Scientist: The target is a DUF2237 domain-containing protein from Dothideomycetes fungi, possibly just one domain, and the binder is a nanobody.

The target sequence is MSKSLNVLKQPLALHSTSPMTGYLRTGYCEVPASDFGNHSIAAEVTEEFLDFSARQGNDLRPIPGMKGGCKWCLCASRWLEAFQAKDREPAGEKIVPKVWLGATNEKALGKVRLEDLRGFAVDGDKQ

The starting nanobody is DVQLQASGGGSVQAGGSLRLSCVASQNMEGADSMGWYRQVPGSQRERVALILYGYLVYAGSVEGRFTISRDNAKNSIYLQMNNLKPEDSAVYYCRASLFKSYWGQGTQVTVSS

This is the structural model for those sequences.
Amino acid sequence: MSKSLNVLKQPLALHSTSPMTGYLRTGYCEVPASDFGNHSIAAEVTEEFLDFSARQGNDLRPIPGMKGGCKWCLCASRWLEAFQAKDREPAGEKIVPKVWLGATNEKALGKVRLEDLRGFAVDGDKQ
Amino acid sequence: DVQLQASGGGSVQAGGSLRLSCVASQNMEGADSMGWYRQVPGSQRERVALILYGYLVYAGSVEGRFTISRDNAKNSIYLQMNNLKPEDSAVYYCRASLFKSYWGQGTQVTVSS
Repeated sequence: MSKSLNVLKQPLALHSTSPMTGYLRTGYCEVPASDFGNHSIAAEVTEEFLDFSARQGNDLRPIPGMKGGCKWCLCASRWLEAFQAKDREPAGEKIVPKVWLGATNEKALGKVRLEDLRGFAVDGDKQ
Repeated sequence: DVQLQASGGGSVQAGGSLRLSCVASQNMEGADSMGWYRQVPGSQRERVALILYGYLVYAGSVEGRFTISRDNAKNSIYLQMNNLKPEDSAVYYCRASLFKSYWGQGTQVTVSS
């Protein structure tokens, strides 16, 4: 069980073990001090995100099994990058990964606003 | 900002070996990826070898001949290039990705037949 809190200030939930994700490869979106990339966003990527992010220099596609629908602990600034570009990109909102608020580390709030995450949350605002 | 310094290029005959080094100006242990790209004049840069979230990724043309490695204590990555072929001749660039991409200066590798 993780000791970290999610963006709702509740215990951080597991995101995925298939693929095994997280900076520490525990399946949790843990953000230790050594994680300068802040891999806090519990995302479900889309094919459109994978293509967009690759064009921005963040190509995840070489990871074995990586495709649209995969869960991944994504760098907060890469999620924000997609969020900010959605109105300029032909694929629109499809480039923005869905998120699991319960599995998204509270350290994401240093980079992104909770209300923006809520707009793409699968699990909603559960108290 | 992160600065990357690539070195170790040079001229060798086919079948020879070279070892490229890339030193970062700061600790890159948390980088999403670090690796090597190469470019010949008139072509786009192509990915050669990459450490991506701990996975080792090689271009098919170099697999089995090139080995990428990392020494976190020296903020460095390396590319051991064995059994070099003339088609490996290129300018080699190191790259690190954290929350954005950082590129080193190129180092020329020339392989004579």

Where does it sit?

Colleague: Mostly on target loops, around Phe36, His39 and the stretch from Gly57 to Pro64, with Arg78 on a neighboring helix. Numbering is sequential along each chain, not by antibody convention. All structures and binding effects here are computed, and none is measured.

Scientist: The first mutant pairs F99D with S101N in the binder's CDR3. Phe99 grazes the target's Phe36, Cys75, Ser77 and Arg78, and Ser101 grazes Gly57 and Arg78. Does the pair reduce affinity?

Colleague: No, predicted affinity increases, so this becomes the working design. Asp99 makes only light contact, but Asn101 hydrogen-bonds to the target's Gln56 backbone and Arg78. The longer amide plausibly bridges them, though neither mutation can take sole credit.

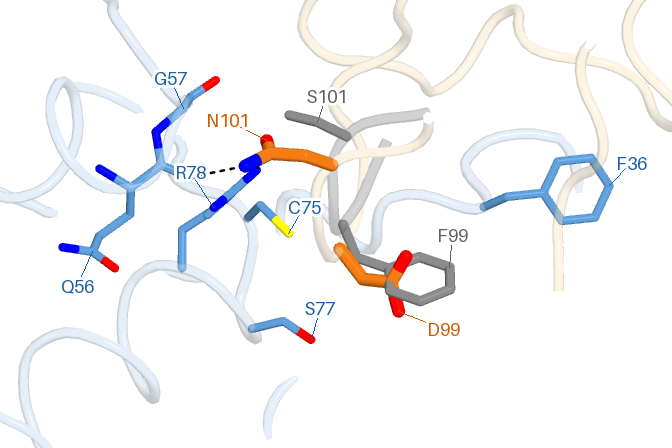
F99D and S101N near target Phe36, Gln56, Gly57 and Arg78, with old side chains gray, new ones orange and target residues blue. Throughout, dashed lines are the polar contacts of just the one model drawn; the text goes by what most predictions agree on, which may be fewer bonds.

Scientist: Ser97, also in CDR3, hydrogen-bonds to the target's Arg78. How would S97P change engagement?

Colleague: It is predicted to weaken greatly, and no reliable bound arrangement emerges. Proline removes the hydroxyl and constrains the backbone, and either could disrupt the loop's fit. Ser97 stays.

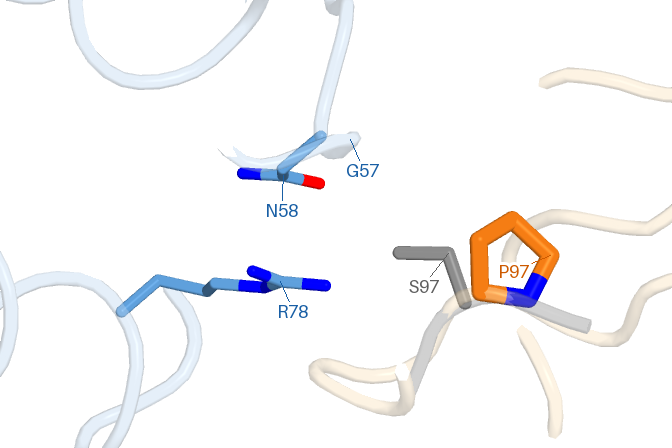
S97P laid onto the earlier design's pose, near target Gly57, Asn58 and Arg78.

Scientist: Asp32 in CDR1 hydrogen-bonds to the target's His39, and Tyr55 in CDR2 rests against its Ile63 and Pro64. Do D32S and Y55E together do anything to binding?

Colleague: Yes, they weaken predicted binding, so both are dropped. Ser32 keeps the His39 bond, but Glu55 holds only Pro64, and the binder's Leu98 loses contact with Gly37. A charge may suit that nonpolar patch poorly, though either mutation could be responsible.

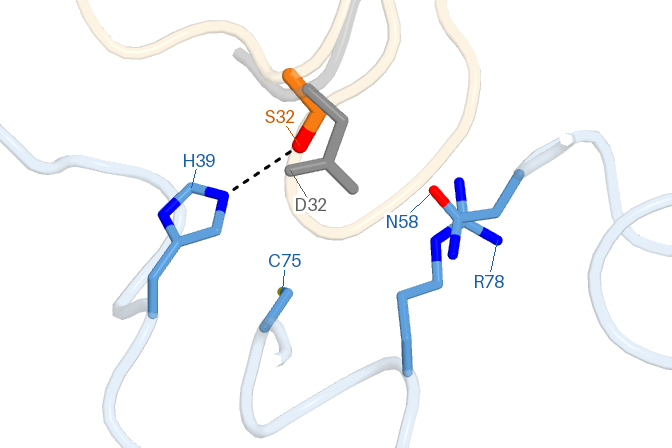
D32S near target His39, Asn58, Cys75 and Arg78.

Scientist: Gly30 in CDR1 only brushes the target's Tyr23, Asp35 and His39. Does the G30S mutant bind more tightly than the working design?

Colleague: Yes, it is predicted to, and we carry it forward. Ser30 settles against Tyr23 and Asp35 and hydrogen-bonds to the target's Phe36 backbone. A small polar side chain seems to fill space that glycine leaves empty.

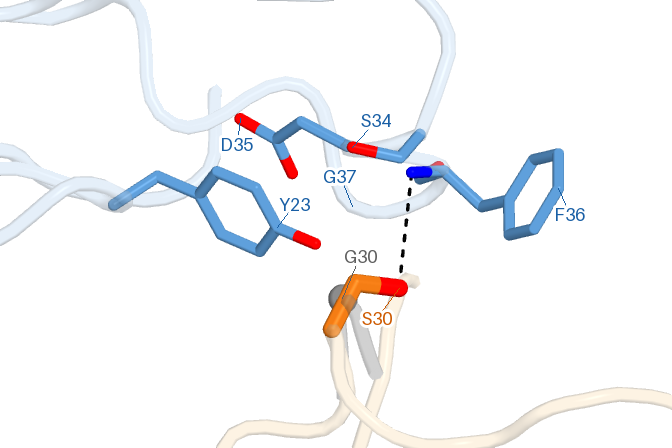
G30S near target Tyr23, Asp35 and Phe36.

Scientist: Asn27 in CDR1 skims the target's Phe36, while Leu98 in CDR3 lies against Phe36 and Gly37. Does combining N27I and L98F sacrifice binding strength?

Colleague: Yes, computed strength falls, and neither is kept. Ile27 meets the target's Ser34, and Phe98 retains Phe36 but loses Gly37. The ring may be too bulky there, but its effect can't be separated from the isoleucine's.

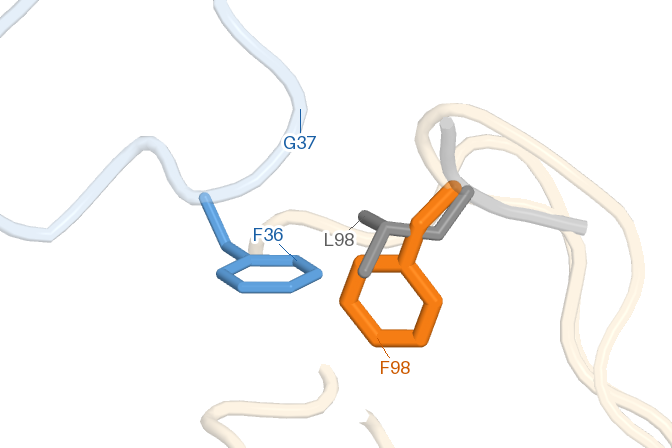
L98F near target Phe36 and Gly37.

Scientist: In the working design, Tyr55 now leans on the target's Pro64. What is the expected affinity change for Y55A?

Colleague: A decrease, so tyrosine remains. Ala55 hardly reaches Pro64, and a new bond from the binder's Leu98 backbone to Arg78 doesn't compensate. A methyl group probably covers too little of the proline.

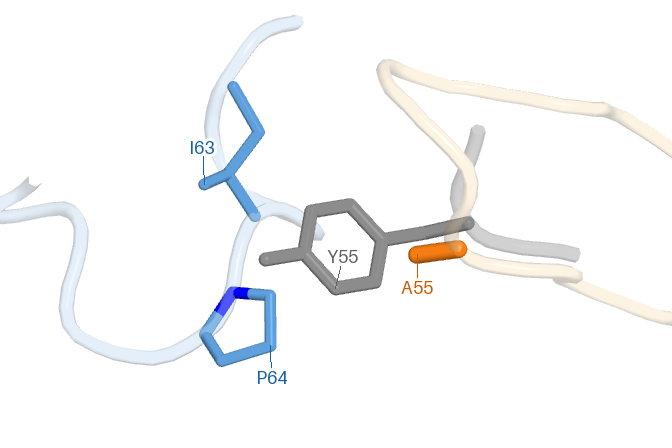
Y55A near target Ile63 and Pro64.

Scientist: Leu52 in CDR2 nestles against the target's Leu60, Pro62 and Ile63. Does L52K reduce affinity?

Colleague: Yes, predicted affinity drops sharply, with no trustworthy placement of the binder. Those three partners are nonpolar, and burying lysine's charge among them is probably costly. We keep leucine.

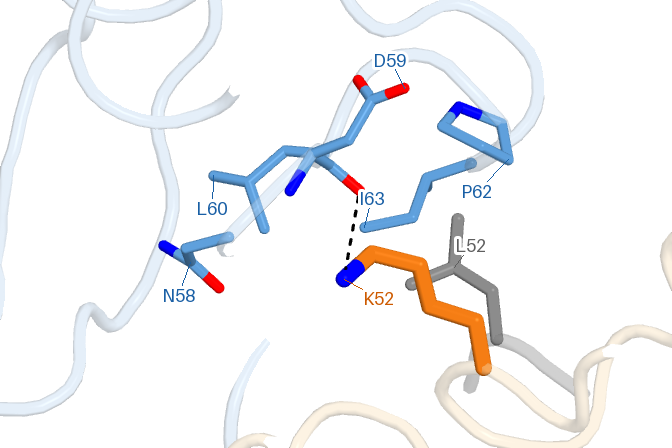
L52K near target Leu60, Pro62 and Ile63.

Scientist: Back to Asp32 and its hydrogen bond with the target's His39. How would D32N change engagement?

Colleague: Modelled engagement is about unchanged, so Asp32 stays. Asn32 keeps the His39 bond and adds one to Asn58, while the binder's Ser30 and Tyr53 also gain contacts, without a net benefit. The negative charge seems dispensable when shape and hydrogen bonding are preserved.

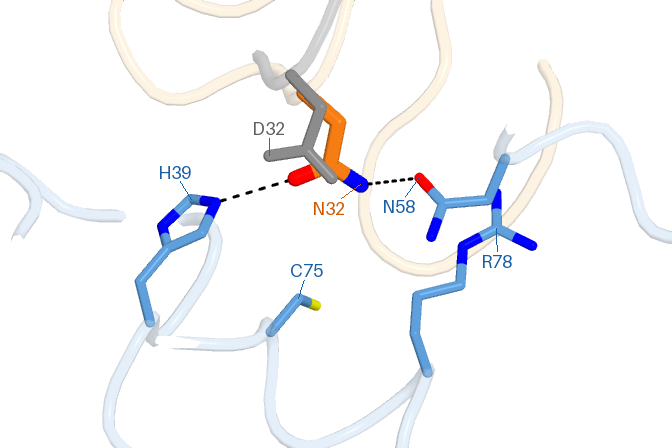
D32N near target His39 and Asn58.

Scientist: And Y55L, replacing the ring that rests on the target's Pro64? Does that do anything to binding?

Colleague: Not really, it is predicted to be neutral and isn't adopted. Leu55 contacts the target's Pro62 instead. Alongside the alanine result, this suggests the position needs enough nonpolar bulk to reach a proline, but needn't be aromatic.

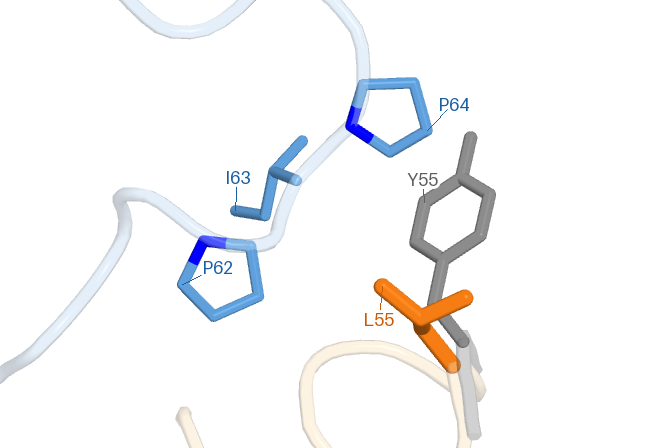
Y55L near target Pro62, Ile63 and Pro64.

Scientist: Next come L98K and N101G. Leu98 contacts the target's Phe36 and Gly37, and Asn101 bonds to its Gln56 backbone and Arg78. Does this mutant bind more tightly?

Colleague: No, predicted binding is far weaker, with no dependable model of the complex, so both are discarded. Lysine would put positive charge beside Phe36 and near Arg78, while glycine removes the bridging amide. Either could do the damage.

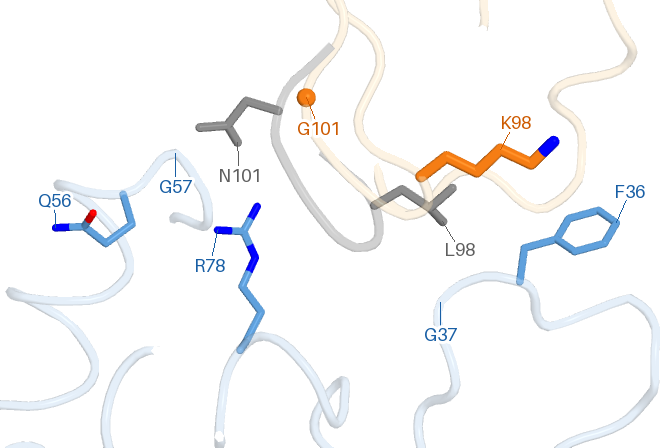
L98K and N101G near target Phe36, Gly37, Gln56 and Arg78.

Scientist: Does L52R sacrifice strength, in place of the leucine against the target's Leu60, Pro62 and Ile63?

Colleague: Yes, a great deal in the prediction, and the binder finds no convincing position. Arginine echoes lysine, supporting the idea that this greasy patch rejects long, positively charged side chains. Leu52 stays.

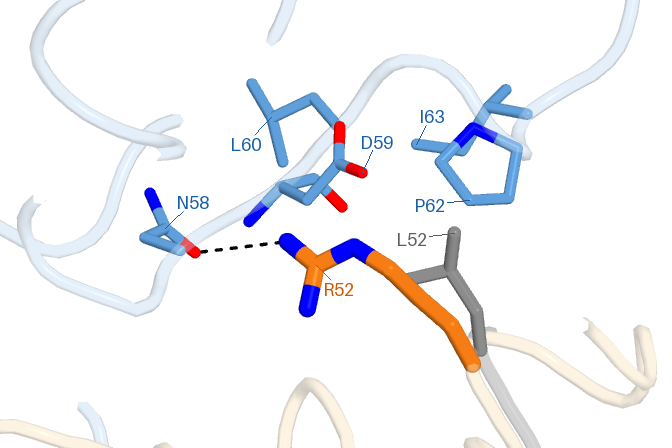
L52R near target Leu60, Pro62 and Ile63.

Scientist: L98A shortens the side chain lying against the target's Phe36 and Gly37. What affinity change is expected?

Colleague: An increase, and this becomes the working design. Ala98 still touches Phe36, and its backbone hydrogen-bonds to Arg78. The binder's Met28 and Ser30 now contact Phe36 too, and Ser30 bonds to the target's Ser34 backbone. Removing bulk may let CDR1 and CDR3 close around the ring.

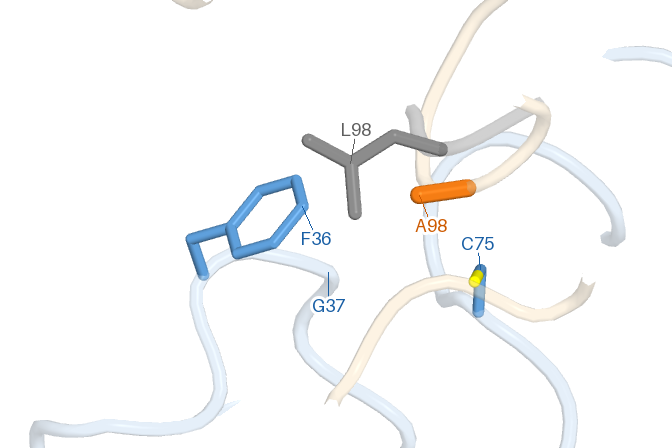
L98A near target Phe36, Gly37 and Cys75.

Scientist: Now D32S alone, at the aspartate bonded to the target's His39. Does it reduce affinity?

Colleague: Yes, predicted affinity falls steeply, so it is rejected. Ser32 only grazes His39 and Asn58. In CDR3, Asp99 loses the target's Gly37, Lys100 its backbone bond to Arg78, and Tyr102 its contact with Phe36. Serine kept the His39 bond in the earlier double mutant, so its shorter reach may make that bond depend on the surrounding fit.

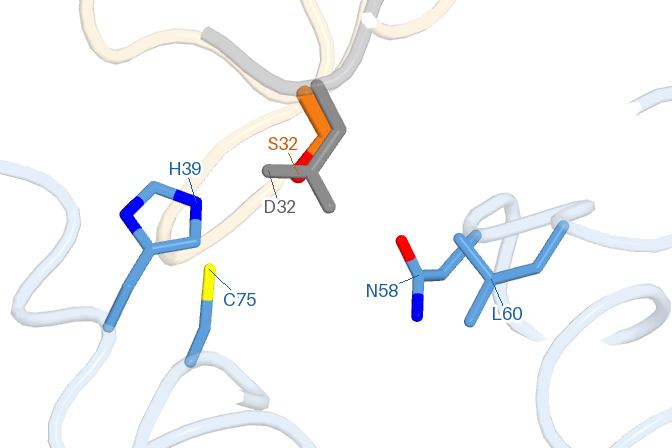
D32S near target His39, Asn58 and Leu60.

Scientist: How would L52I change engagement, given Leu52's contacts with the target's Leu60, Pro62 and Ile63?

Colleague: Predicted engagement is much the same, and leucine is retained. Ile52 keeps Leu60 and Ile63, though both it and the binder's Val57 lose Pro62, and Ser30 loses its Ser34 bond. Nonpolar character appears to matter more here than exact branching.

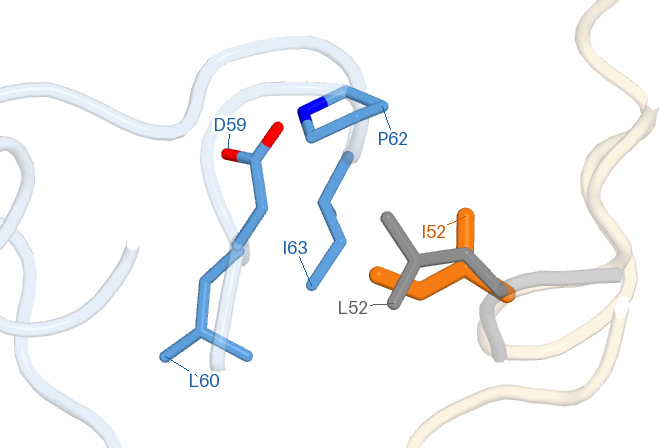
L52I near target Leu60, Pro62 and Ile63.

Scientist: Arg95 in CDR3 touches the target's Gly57 and bonds to its backbone, but sits near the like-charged Arg78. Asn101 links Gln56 and Arg78. Do R95Y and N101Q together do anything to binding?

Colleague: Yes, computed binding weakens, so neither is kept. Tyr95 preserves the Gly57 bond and removes the like-charge pairing. Gln101 keeps the Gln56 bond and lies against Gln56 and Gly57, but loses Arg78, as does the binder's Lys100 backbone. Those losses may outweigh any electrostatic relief, though the blame can't be divided.

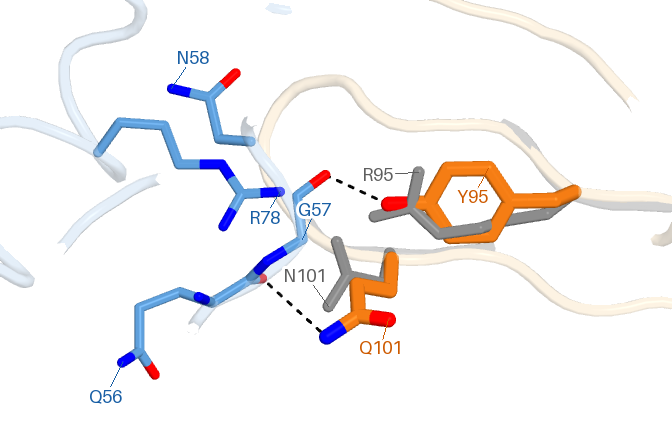
R95Y and N101Q near target Gln56, Gly57 and Arg78.

Scientist: N101D alters that same link between the target's Gln56 backbone and Arg78. Does it bind more tightly than the working design?

Colleague: No, predicted binding is much weaker, and Asn101 stays. Asp101 forms a salt bridge with Arg78 but loses Gln56, probably because a carboxylate cannot donate a hydrogen bond to a backbone carbonyl. The binder's Asp99, Lys100 and Tyr102 also lose their contacts with Gly37, Arg78 and Phe36, respectively.

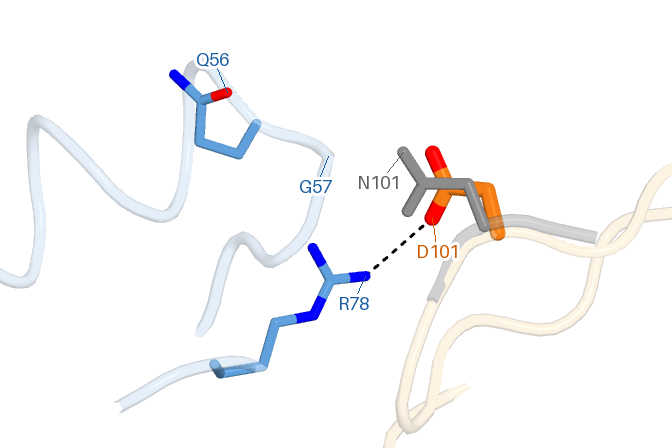
N101D near target Gln56, Gly57 and Arg78.

Scientist: Which design comes out best overall?

Colleague: The one carrying G30S, L98A, F99D and S101N. It is predicted to bind far better than the start, with a confidently modelled interface.

Its sequence is DVQLQASGGGSVQAGGSLRLSCVASQNMESADSMGWYRQVPGSQRERVALILYGYLVYAGSVEGRFTISRDNAKNSIYLQMNNLKPEDSAVYYCRASADKNYWGQGTQVTVSS

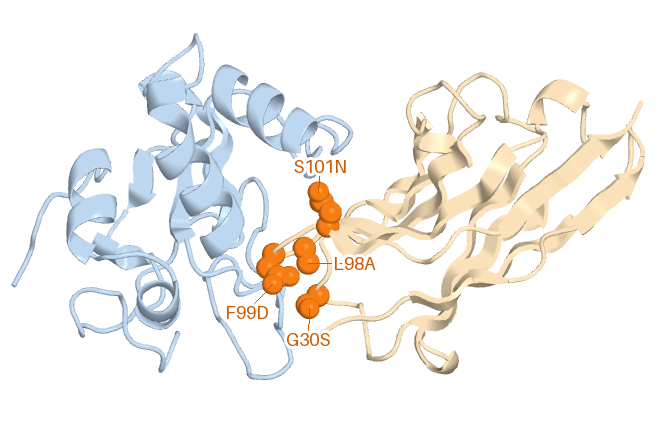
The final complex, with the target pale blue, the binder pale orange and side chains that differ from the start as orange spheres.

Scientist: So what does this target want from a binder?

Colleague: The predictions favor small residues near the target's Phe36: serine at binder position 30 and alanine at 98, with Val2, Met28 and Tyr102 also touching the ring. Toward the target's His39, they favor aspartate or asparagine at 32.

For the target's nonpolar patch from Leu60 to Pro64, they favor leucine or isoleucine at binder position 52 and tyrosine or leucine at 55. The binder's Tyr53 and Val57 add packing, and Arg47 forms a salt bridge with the target's Asp59, though none of those three is varied.

Around the target's Gln56, Gly57 and Arg78, they favor a hydrogen-bond network from the binder's Arg95, Ser97, Asn101 and CDR3 backbone, with an amide at 101 that both donates and accepts. They argue against positive charge at 52, alanine at 55, serine at 32, proline at 97, and trading Asn101's bridge for a lone salt bridge.